Q: Which surface of the target does this binder cover? The target is archease from Heimdallarchaeum, and the binder is a 73-residue minibinder.

Target sequence: MGNYRLLENETTGDFAFEAYGSSLEELFKYAGLATMSAMVDLSQLQGKQEYSFEIESPNLNMLFYEFLSELIFVKDVKMVFFTDFEIQIRENSGYKLHCKAKTTPIDNLKQDHFTDVKAATMHHLIVEKQGEQWYCKAILDL

Starting binder: MEEEIEEVRKMLKIIKKEVYEKKIDPKEILESAIELYKELKKNHPKLAFIISYFIRELRDMAEYMERKEKKKQ

Predicted complex (target, then binder):
Amino acid sequence: MGNYRLLENETTGDFAFEAYGSSLEELFKYAGLATMSAMVDLSQLQGKQEYSFEIESPNLNMLFYEFLSELIFVKDVKMVFFTDFEIQIRENSGYKLHCKAKTTPIDNLKQDHFTDVKAATMHHLIVEKQGEQWYCKAILDL
Amino acid sequence: MEEEIEEVRKMLKIIKKEVYEKKIDPKEILESAIELYKELKKNHPKLAFIISYFIRELRDMAEYMERKEKKKQ
Repeated sequence: MGNYRLLENETTGDFAFEAYGSSLEELFKYAGLATMSAMVDLSQLQGKQEYSFEIESPNLNMLFYEFLSELIFVKDVKMVFFTDFEIQIRENSGYKLHCKAKTTPIDNLKQDHFTDVKAATMHHLIVEKQGEQWYCKAILDL
Repeated sequence: MEEEIEEVRKMLKIIKKEVYEKKIDPKEILESAIELYKELKKNHPKLAFIISYFIRELRDMAEYMERKEKKKQ
């Protein structure tokens, strides 16, 4: 059972979220959705095009940081938001992630005002297993 | 320019992996990255943007690694 929620922050410059998933792939999917939801109403995203990427990292925390960072970077360079994440994660002397997701050009959206996420941060960033599910937390720099 | 941007991004991802694996000290490459940004910003703004983002990532990684790395005494 996966989900995410945005956490109340004490500063105007940051937003935090938590996410849960029954697998790492589900966890990363909801974390990606959490990141997009900080900027846009997800119901507005129609998924017109597709974007794929791969990440290799020595541990889960760095894999997670690089995943969020890739989404934010592509948002800035290609001016798109992501949905419909399809993620595969393999562990073999580290971690390899492959992600395929749908993209929606920001210019195609009816929403006039977007909070802009500038970066993910490593501050308080964590990925860990809690009982039968996976948990993550991240802070987004606005 | 789009092809060149993707090639640069691939190279930077390799460098970040080597930084995290402690094969490269992020502080050693930060100075070079800053000089490259300064060189690029007037004539190659998209590449300059990519390098500036990479600089931010390196700083964050350096701070994270310092906090996690207690002294090896």

A: The site comprises a helical stretch of the target, from Asn61 to Val77, and neighbouring strands and loops, including Lys118 to His123. Every structure and outcome here is computed, with no measured affinity behind it.

Q: Round one makes Arg9→Lys in the binder's first helix and Glu63→Ser in its third. The starting design has no reliable placement, so neither residue has assigned contacts. Is the pair worth keeping?

A: No, predicted binding declines. The variant also lacks a reliable placement, leaving the reason unclear. The starting design remains the reference, the best so far, on which each round builds.

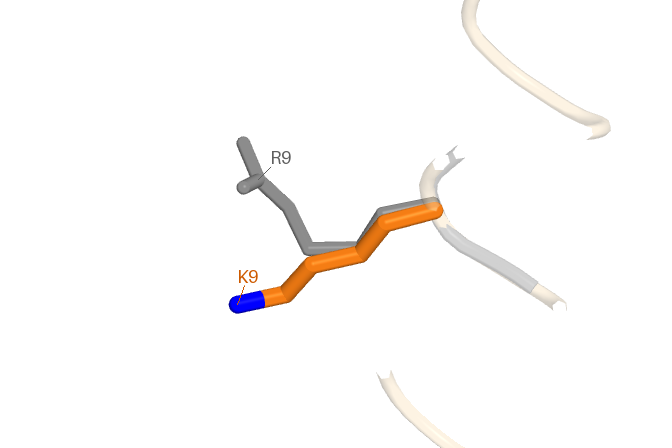
Arg9→Lys, with the old binder overlaid on the new pose: old side chain gray, new orange, and no target residue, otherwise blue, near enough to draw. Only one of the repeated predictions is pictured each time, with dashes for its possible hydrogen bonds; only those that persist from model to model count as bonds in the text.

Q: How does binding shift with Ile51→Leu, in the third helix?

A: Downward, in the prediction. Neither version docks convincingly, so no contact explains it.

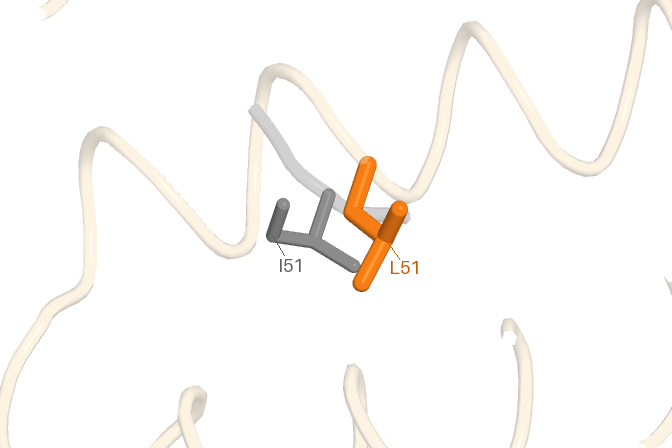
Ile51→Leu, with no target residue close enough to show.

Q: Are Arg9→Met and Glu21→Gln in the first helix, with Arg56→Asp and Glu57→Ile in the third, beneficial, detrimental or neutral?

A: Detrimental, as modelled. The binder still has no settled position, and no single replacement can be blamed.

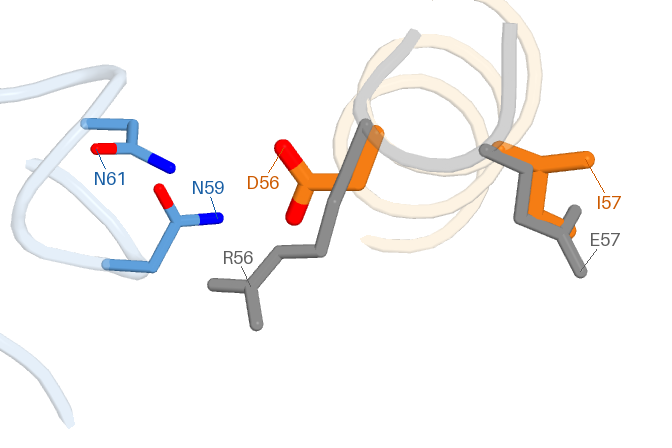
Arg56→Asp and Glu57→Ile near target Asn59 and Asn61, with the old binder overlaid on the new pose.

Q: Would Tyr20→Glu in the first helix be worth adopting with Tyr53→Met, Glu57→Phe and Tyr64→Phe in the third?

A: No, binding is expected to weaken. The third helix becomes more hydrophobic, but no dependable interface emerges to interpret.

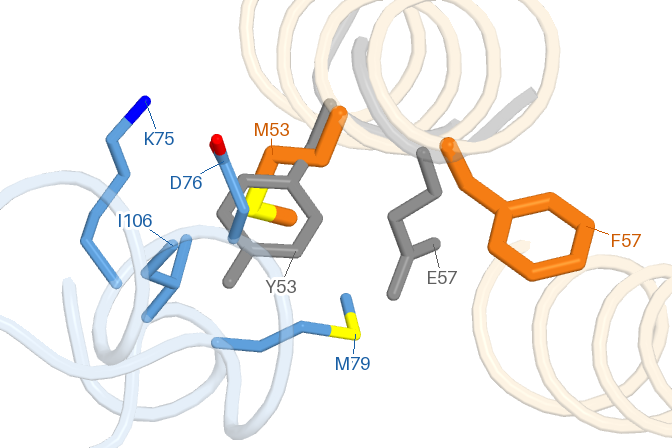
Tyr53→Met and Glu57→Phe near target Lys75, Asp76, Met79 and Ile106, with the old binder overlaid on the new pose.

Q: Does binding move with Lys13→Arg in the first helix, plus Ile50→Val, Glu57→Asn and Glu63→Ser in the third?

A: Predicted binding moves up, and all four carry forward as the new reference. The binder now has a defined position: its Arg13 forms a salt bridge with target Glu70, Val50 rests against target Phe73, Asn57 packs against and hydrogen-bonds to target Tyr65, and Ser63 hydrogen-bonds to target His123. Shedding two negative charges may ease the approach to an acidic target helix, though the credit belongs to the group.

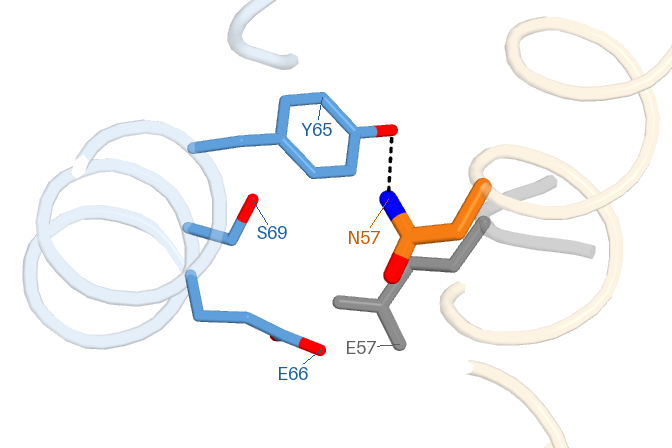
Glu57→Asn beside target Tyr65, Glu66 and Ser69.

Q: What label fits Arg9→Glu, Asn57→Tyr, Tyr64→Phe and Arg67→Ser together?

A: In the reference, Arg9 pairs with target Glu70 and leans on Phe73, while Asn57, Tyr64 and Arg67 meet target Tyr65, Met122 and His123 respectively. The computed label is strongly detrimental, and the placement becomes uncertain. Repulsion between Glu9 and target Glu70 is one plausible contributor.

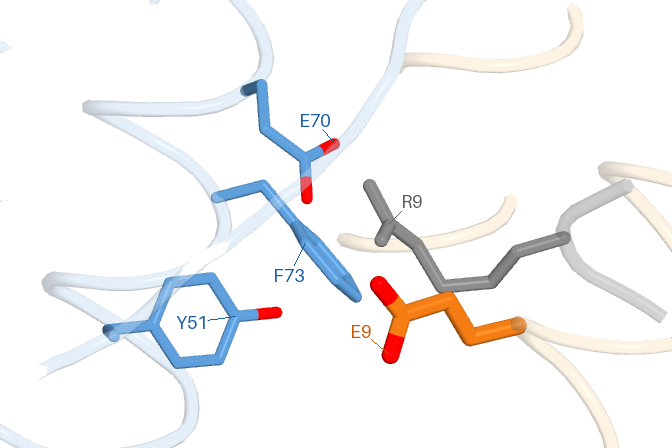
Arg9→Glu with target Tyr51, Glu70 and Phe73.

Q: Binder Tyr53 lies against target Ile72 and Phe73. Is Tyr53→Leu one to keep?

A: No, modelled binding falls, and the docking is no longer dependable. Leucine is hydrophobic too, so this patch probably prefers the broad ring, its hydroxyl, or both.

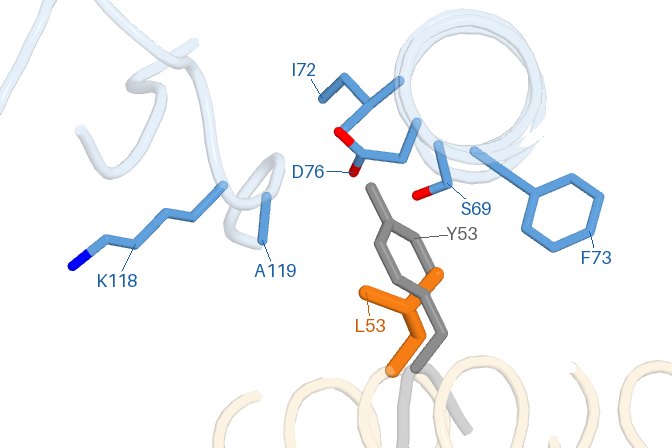
Tyr53→Leu among target residues including Ile72, Phe73 and Asp76.

Q: Binder Arg13 has that salt bridge to target Glu70. Which way, if any, does Arg13→Tyr shift binding?

A: The prediction hardly shifts, so arginine stays. Tyr13 lies against target Ile55 and Glu56 and hydrogen-bonds to the latter's backbone, while binder Glu21 gains packing with target Pro58. The salt bridge goes, as do Tyr20's contact with target Met122 and the hydrogen bonds from Arg56 and Arg67 to target Lys118 and His123. Gains and losses seem to cancel.

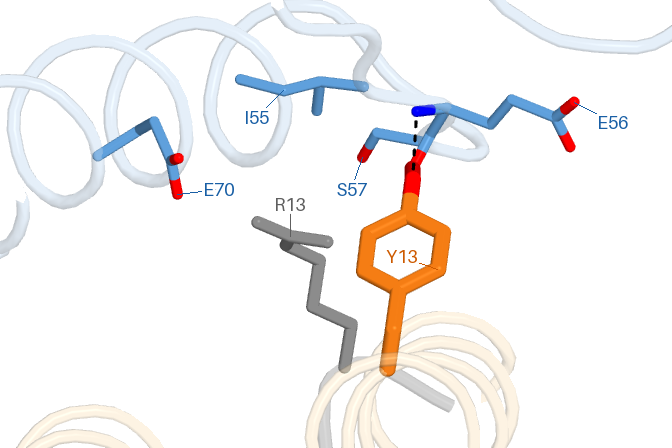
Arg13→Tyr with target Ile55, Glu56, Ser57 and Glu70.

Q: How would you class Arg9→Asp alone, given the arginine's contacts with target Glu70 and Phe73?

A: As strongly detrimental to predicted binding, with no trustworthy placement left. This round isolates position 9. A short, negative side chain probably both repels the target's glutamate and falls short of its aromatic ring.

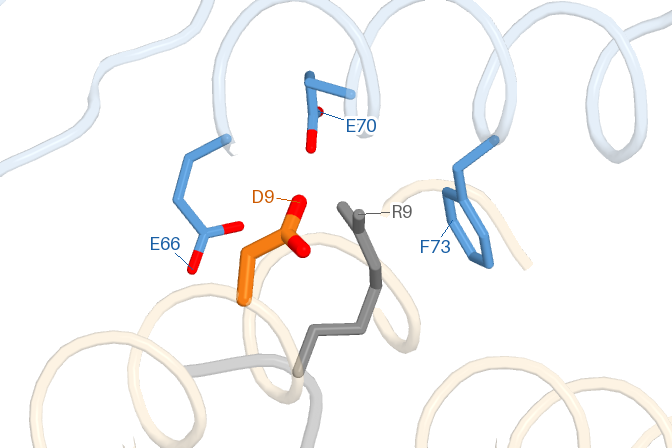
Arg9→Asp overlaid on the earlier pose, near target Glu66, Glu70 and Phe73.

Q: Are Met1→Gln, Glu21→His, Asn57→Asp and Arg67→Trp worth taking on?

A: Met1, in a binder loop, has no steady partner, Glu21 grazes target Pro58, and Asn57 and Arg67 hydrogen-bond to target Tyr65 and His123. Replacing them sharply lowers expected binding, so no. The position becomes unclear. Asp57 may hurt by restoring negative charge near the acidic helix, but its effect is not isolated.

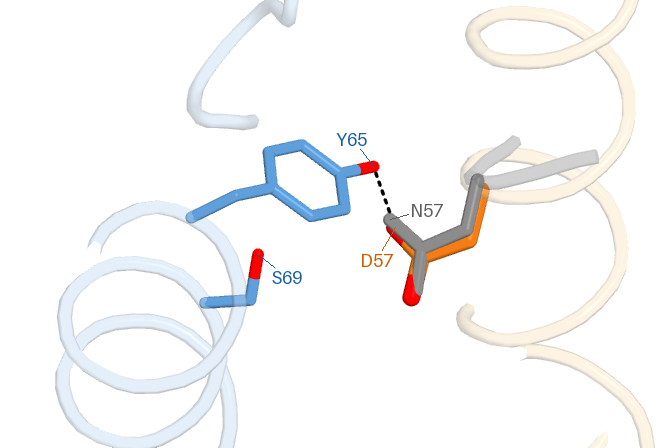
Asn57→Asp beside target Tyr65 and Ser69.

Q: Binder Arg56 hydrogen-bonds to the backbone of target Lys118 and lies along it and Ala119, while Arg9 pairs with target Glu70. How does binding respond to Arg9→Lys with Arg56→Lys?

A: It is predicted to drop, and the binder loses its defined position. Both charges survive, suggesting that arginine's reach or its flat, hydrogen-bonding tip matters at one or both sites.

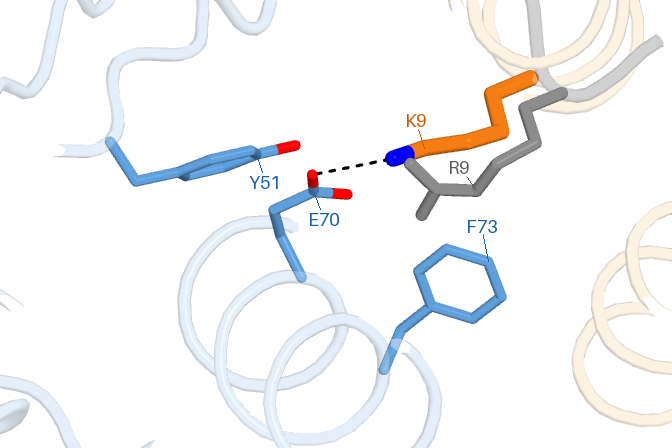
Arg9→Lys with target Tyr51, Glu70 and Phe73.

Q: What is the verdict on Arg9→Tyr, Lys17→Arg, Tyr20→Arg and Arg56→Glu?

A: Besides those same two arginines, this round replaces Lys17, which touches target Pro58, and Tyr20, which hydrogen-bonds to target Asn59 and nestles against Met62 and Met122. It is computed to be strongly detrimental, leaving no credible docking. Disturbing contacts on both binder helices at once may be too much.

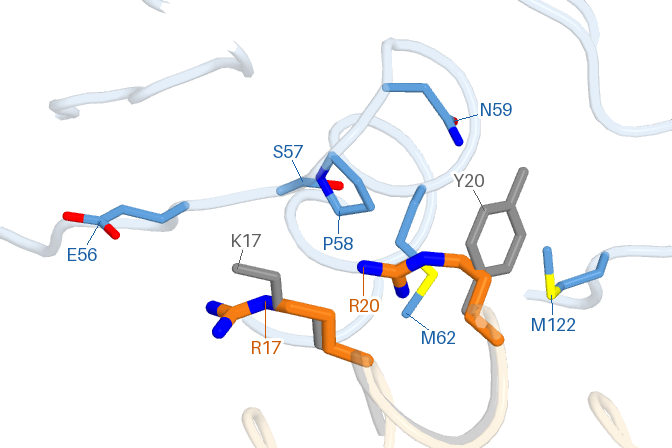
Tyr20→Arg and Lys17→Arg overlaid on the earlier pose, near target Pro58, Asn59, Met62 and Met122.

Q: Asp60, in the binder's third helix, touches target Thr121 and hydrogen-bonds to target Tyr65 and the Met122 backbone. Does Asp60→Tyr deserve a place?

A: No, predicted binding weakens and the placement turns doubtful. A compact carboxylate can accept hydrogen bonds from both partners, an arrangement that a bulky ring probably cannot reproduce.

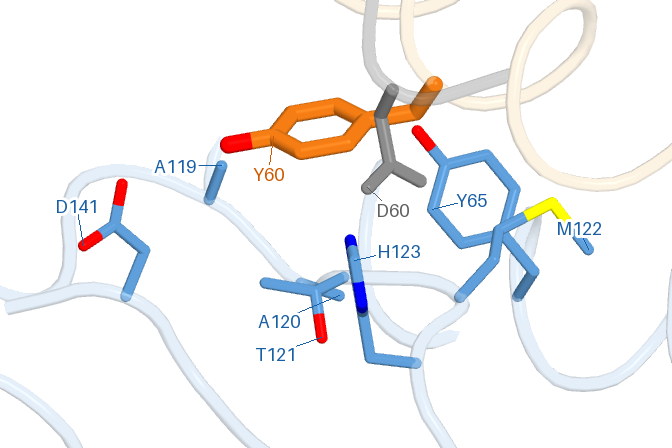
Asp60→Tyr among target residues including Tyr65, Thr121 and Met122.

Q: Where does binding go with Arg9→Leu, Tyr20→Ile, Met61→Phe and Ser63→Asn?

A: Binder Tyr20 and Met61 both start against target Met62 and Met122, with Arg9 at target Glu70 and Ser63 at target His123. Modelled binding goes steeply down, and no new contacts can be assigned. Leucine cannot make Arg9's salt bridge, and reshaping the packing around the methionines may add to the cost.

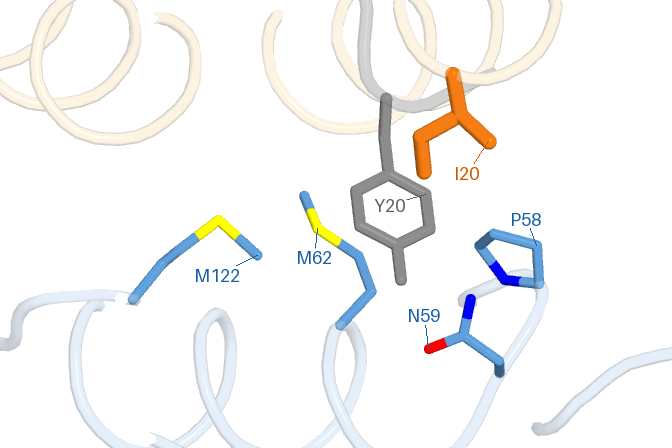
Tyr20→Ile overlaid on the earlier pose, near target Pro58, Asn59, Met62 and Met122.

Q: Arg67, late in the binder's third helix, touches and hydrogen-bonds to target His123. Is Arg67→Glu beneficial, detrimental or neutral?

A: Strongly beneficial in the prediction, and it joins the reference. Glu67 keeps both kinds of contact. Binder Asp60 gains a hydrogen bond to target Thr121, and the backbone of binder Tyr64 gains one to target His123. The helix may sit better against this loop, although position 67's own contacts do not explain the gain.

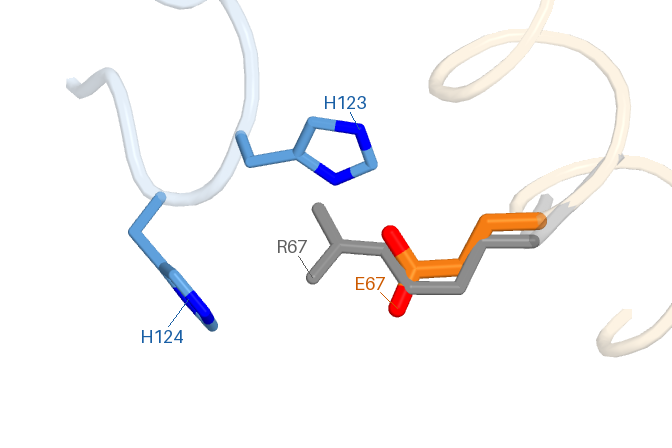
Arg67→Glu beside target His123 and His124.

Q: In the binder's first helix, Ile15 has no steady target contact and Lys17 now only brushes target Pro58. Are Ile15→Val and Lys17→Ala worth keeping?

A: Yes, expected binding improves greatly, and both enter the reference. Val15 still has no steady partner, but Ala17 and Glu21 pack against target Pro58. Binder Arg13 adds contact with target Glu66 and Tyr53 hydrogen-bonds to target Asp76, while Asp60 loses its bond to target Thr121. Smaller side chains may let the helix settle closer, but their contributions cannot be separated.

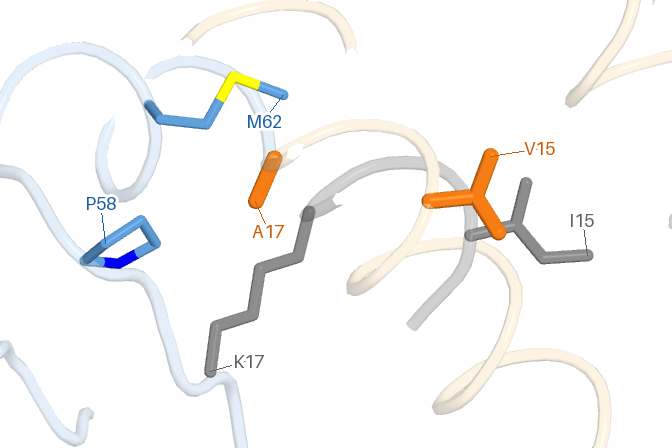
Lys17→Ala and Ile15→Val with target Pro58 and Met62.

Q: With binder Glu21 resting on target Pro58, does Glu21→Asp shift binding?

A: Not appreciably, as computed, so glutamate stays. The shorter Asp21 only skims target Pro58 and Asn59, suggesting that close packing from this position adds little.

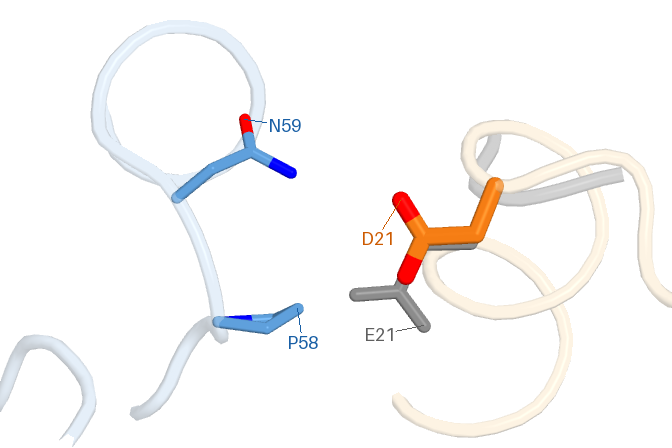
Glu21→Asp beside target Pro58 and Asn59.

Q: In the binder's third helix, Phe49 covers target Phe73, Asp76 and Val77, and Glu67 lies against target His123. Which label suits Phe49→Ile with Glu67→Arg?

A: Neutral, by prediction, and the reference stands. Ile49 makes only glancing contact with target Phe73 and Val77, while Arg67 touches and hydrogen-bonds to target His123. The contacts do not explain why undoing an earlier large gain costs so little. Glutamate's advantage may depend on the surrounding sequence, or the two replacements may offset each other.

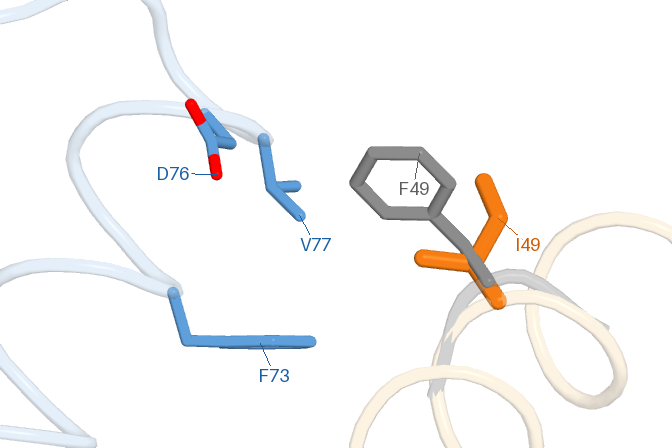
Phe49→Ile with target Phe73, Asp76 and Val77.

Q: Which design comes out best overall?

A: The one carrying Lys13→Arg, Ile15→Val, Lys17→Ala, Ile50→Val, Glu57→Asn, Glu63→Ser and Arg67→Glu. It is predicted to bind far better than the start, with a confidently modelled interface.

Its sequence: MEEEIEEVRKMLRIVKAEVYEKKIDPKEILESAIELYKELKKNHPKLAFVISYFIRNLRDMASYMEEKEKKKQ

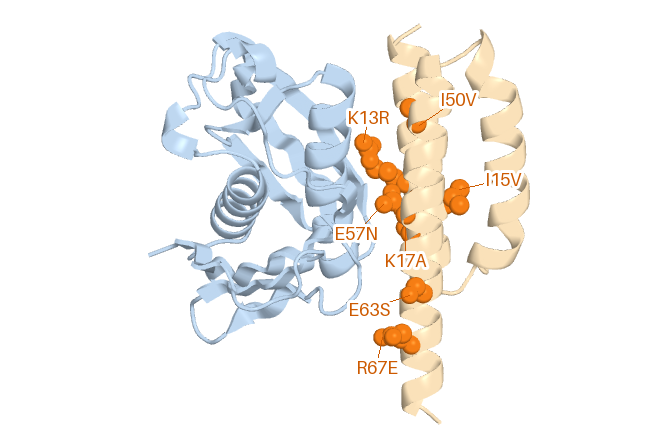
The whole final complex, target pale blue and binder pale orange, with side chains that differ from the start as orange spheres.

Q: What does this target want from a binder?

A: On the binder's first helix, the predictions favor positive charge facing the target's acids: Arg9 and Arg13 at Glu70, and Lys16 at Glu66, though position 13 also accepts tyrosine. They favor a small Ala17 against target Pro58, in company with Val15, and retain Tyr20 over target Asn59, Met62 and Met122.

On the third helix, they favor Val50 and aromatic Tyr53 at target Phe73, followed by hydrogen-bonding side chains: Arg56 to the target's Lys118 backbone, Asn57 and compact Asp60 to its Tyr65, and Ser63 to its His123. Binder Met61 and Tyr64 cover the target's methionines. Glutamate at 67 helps in one setting, while positions 21 and 49 appear to allow some latitude.

The predictions argue against an acid at binder position 9, leucine at 53, tyrosine at 60, and exchanging both Arg9 and Arg56 for lysine.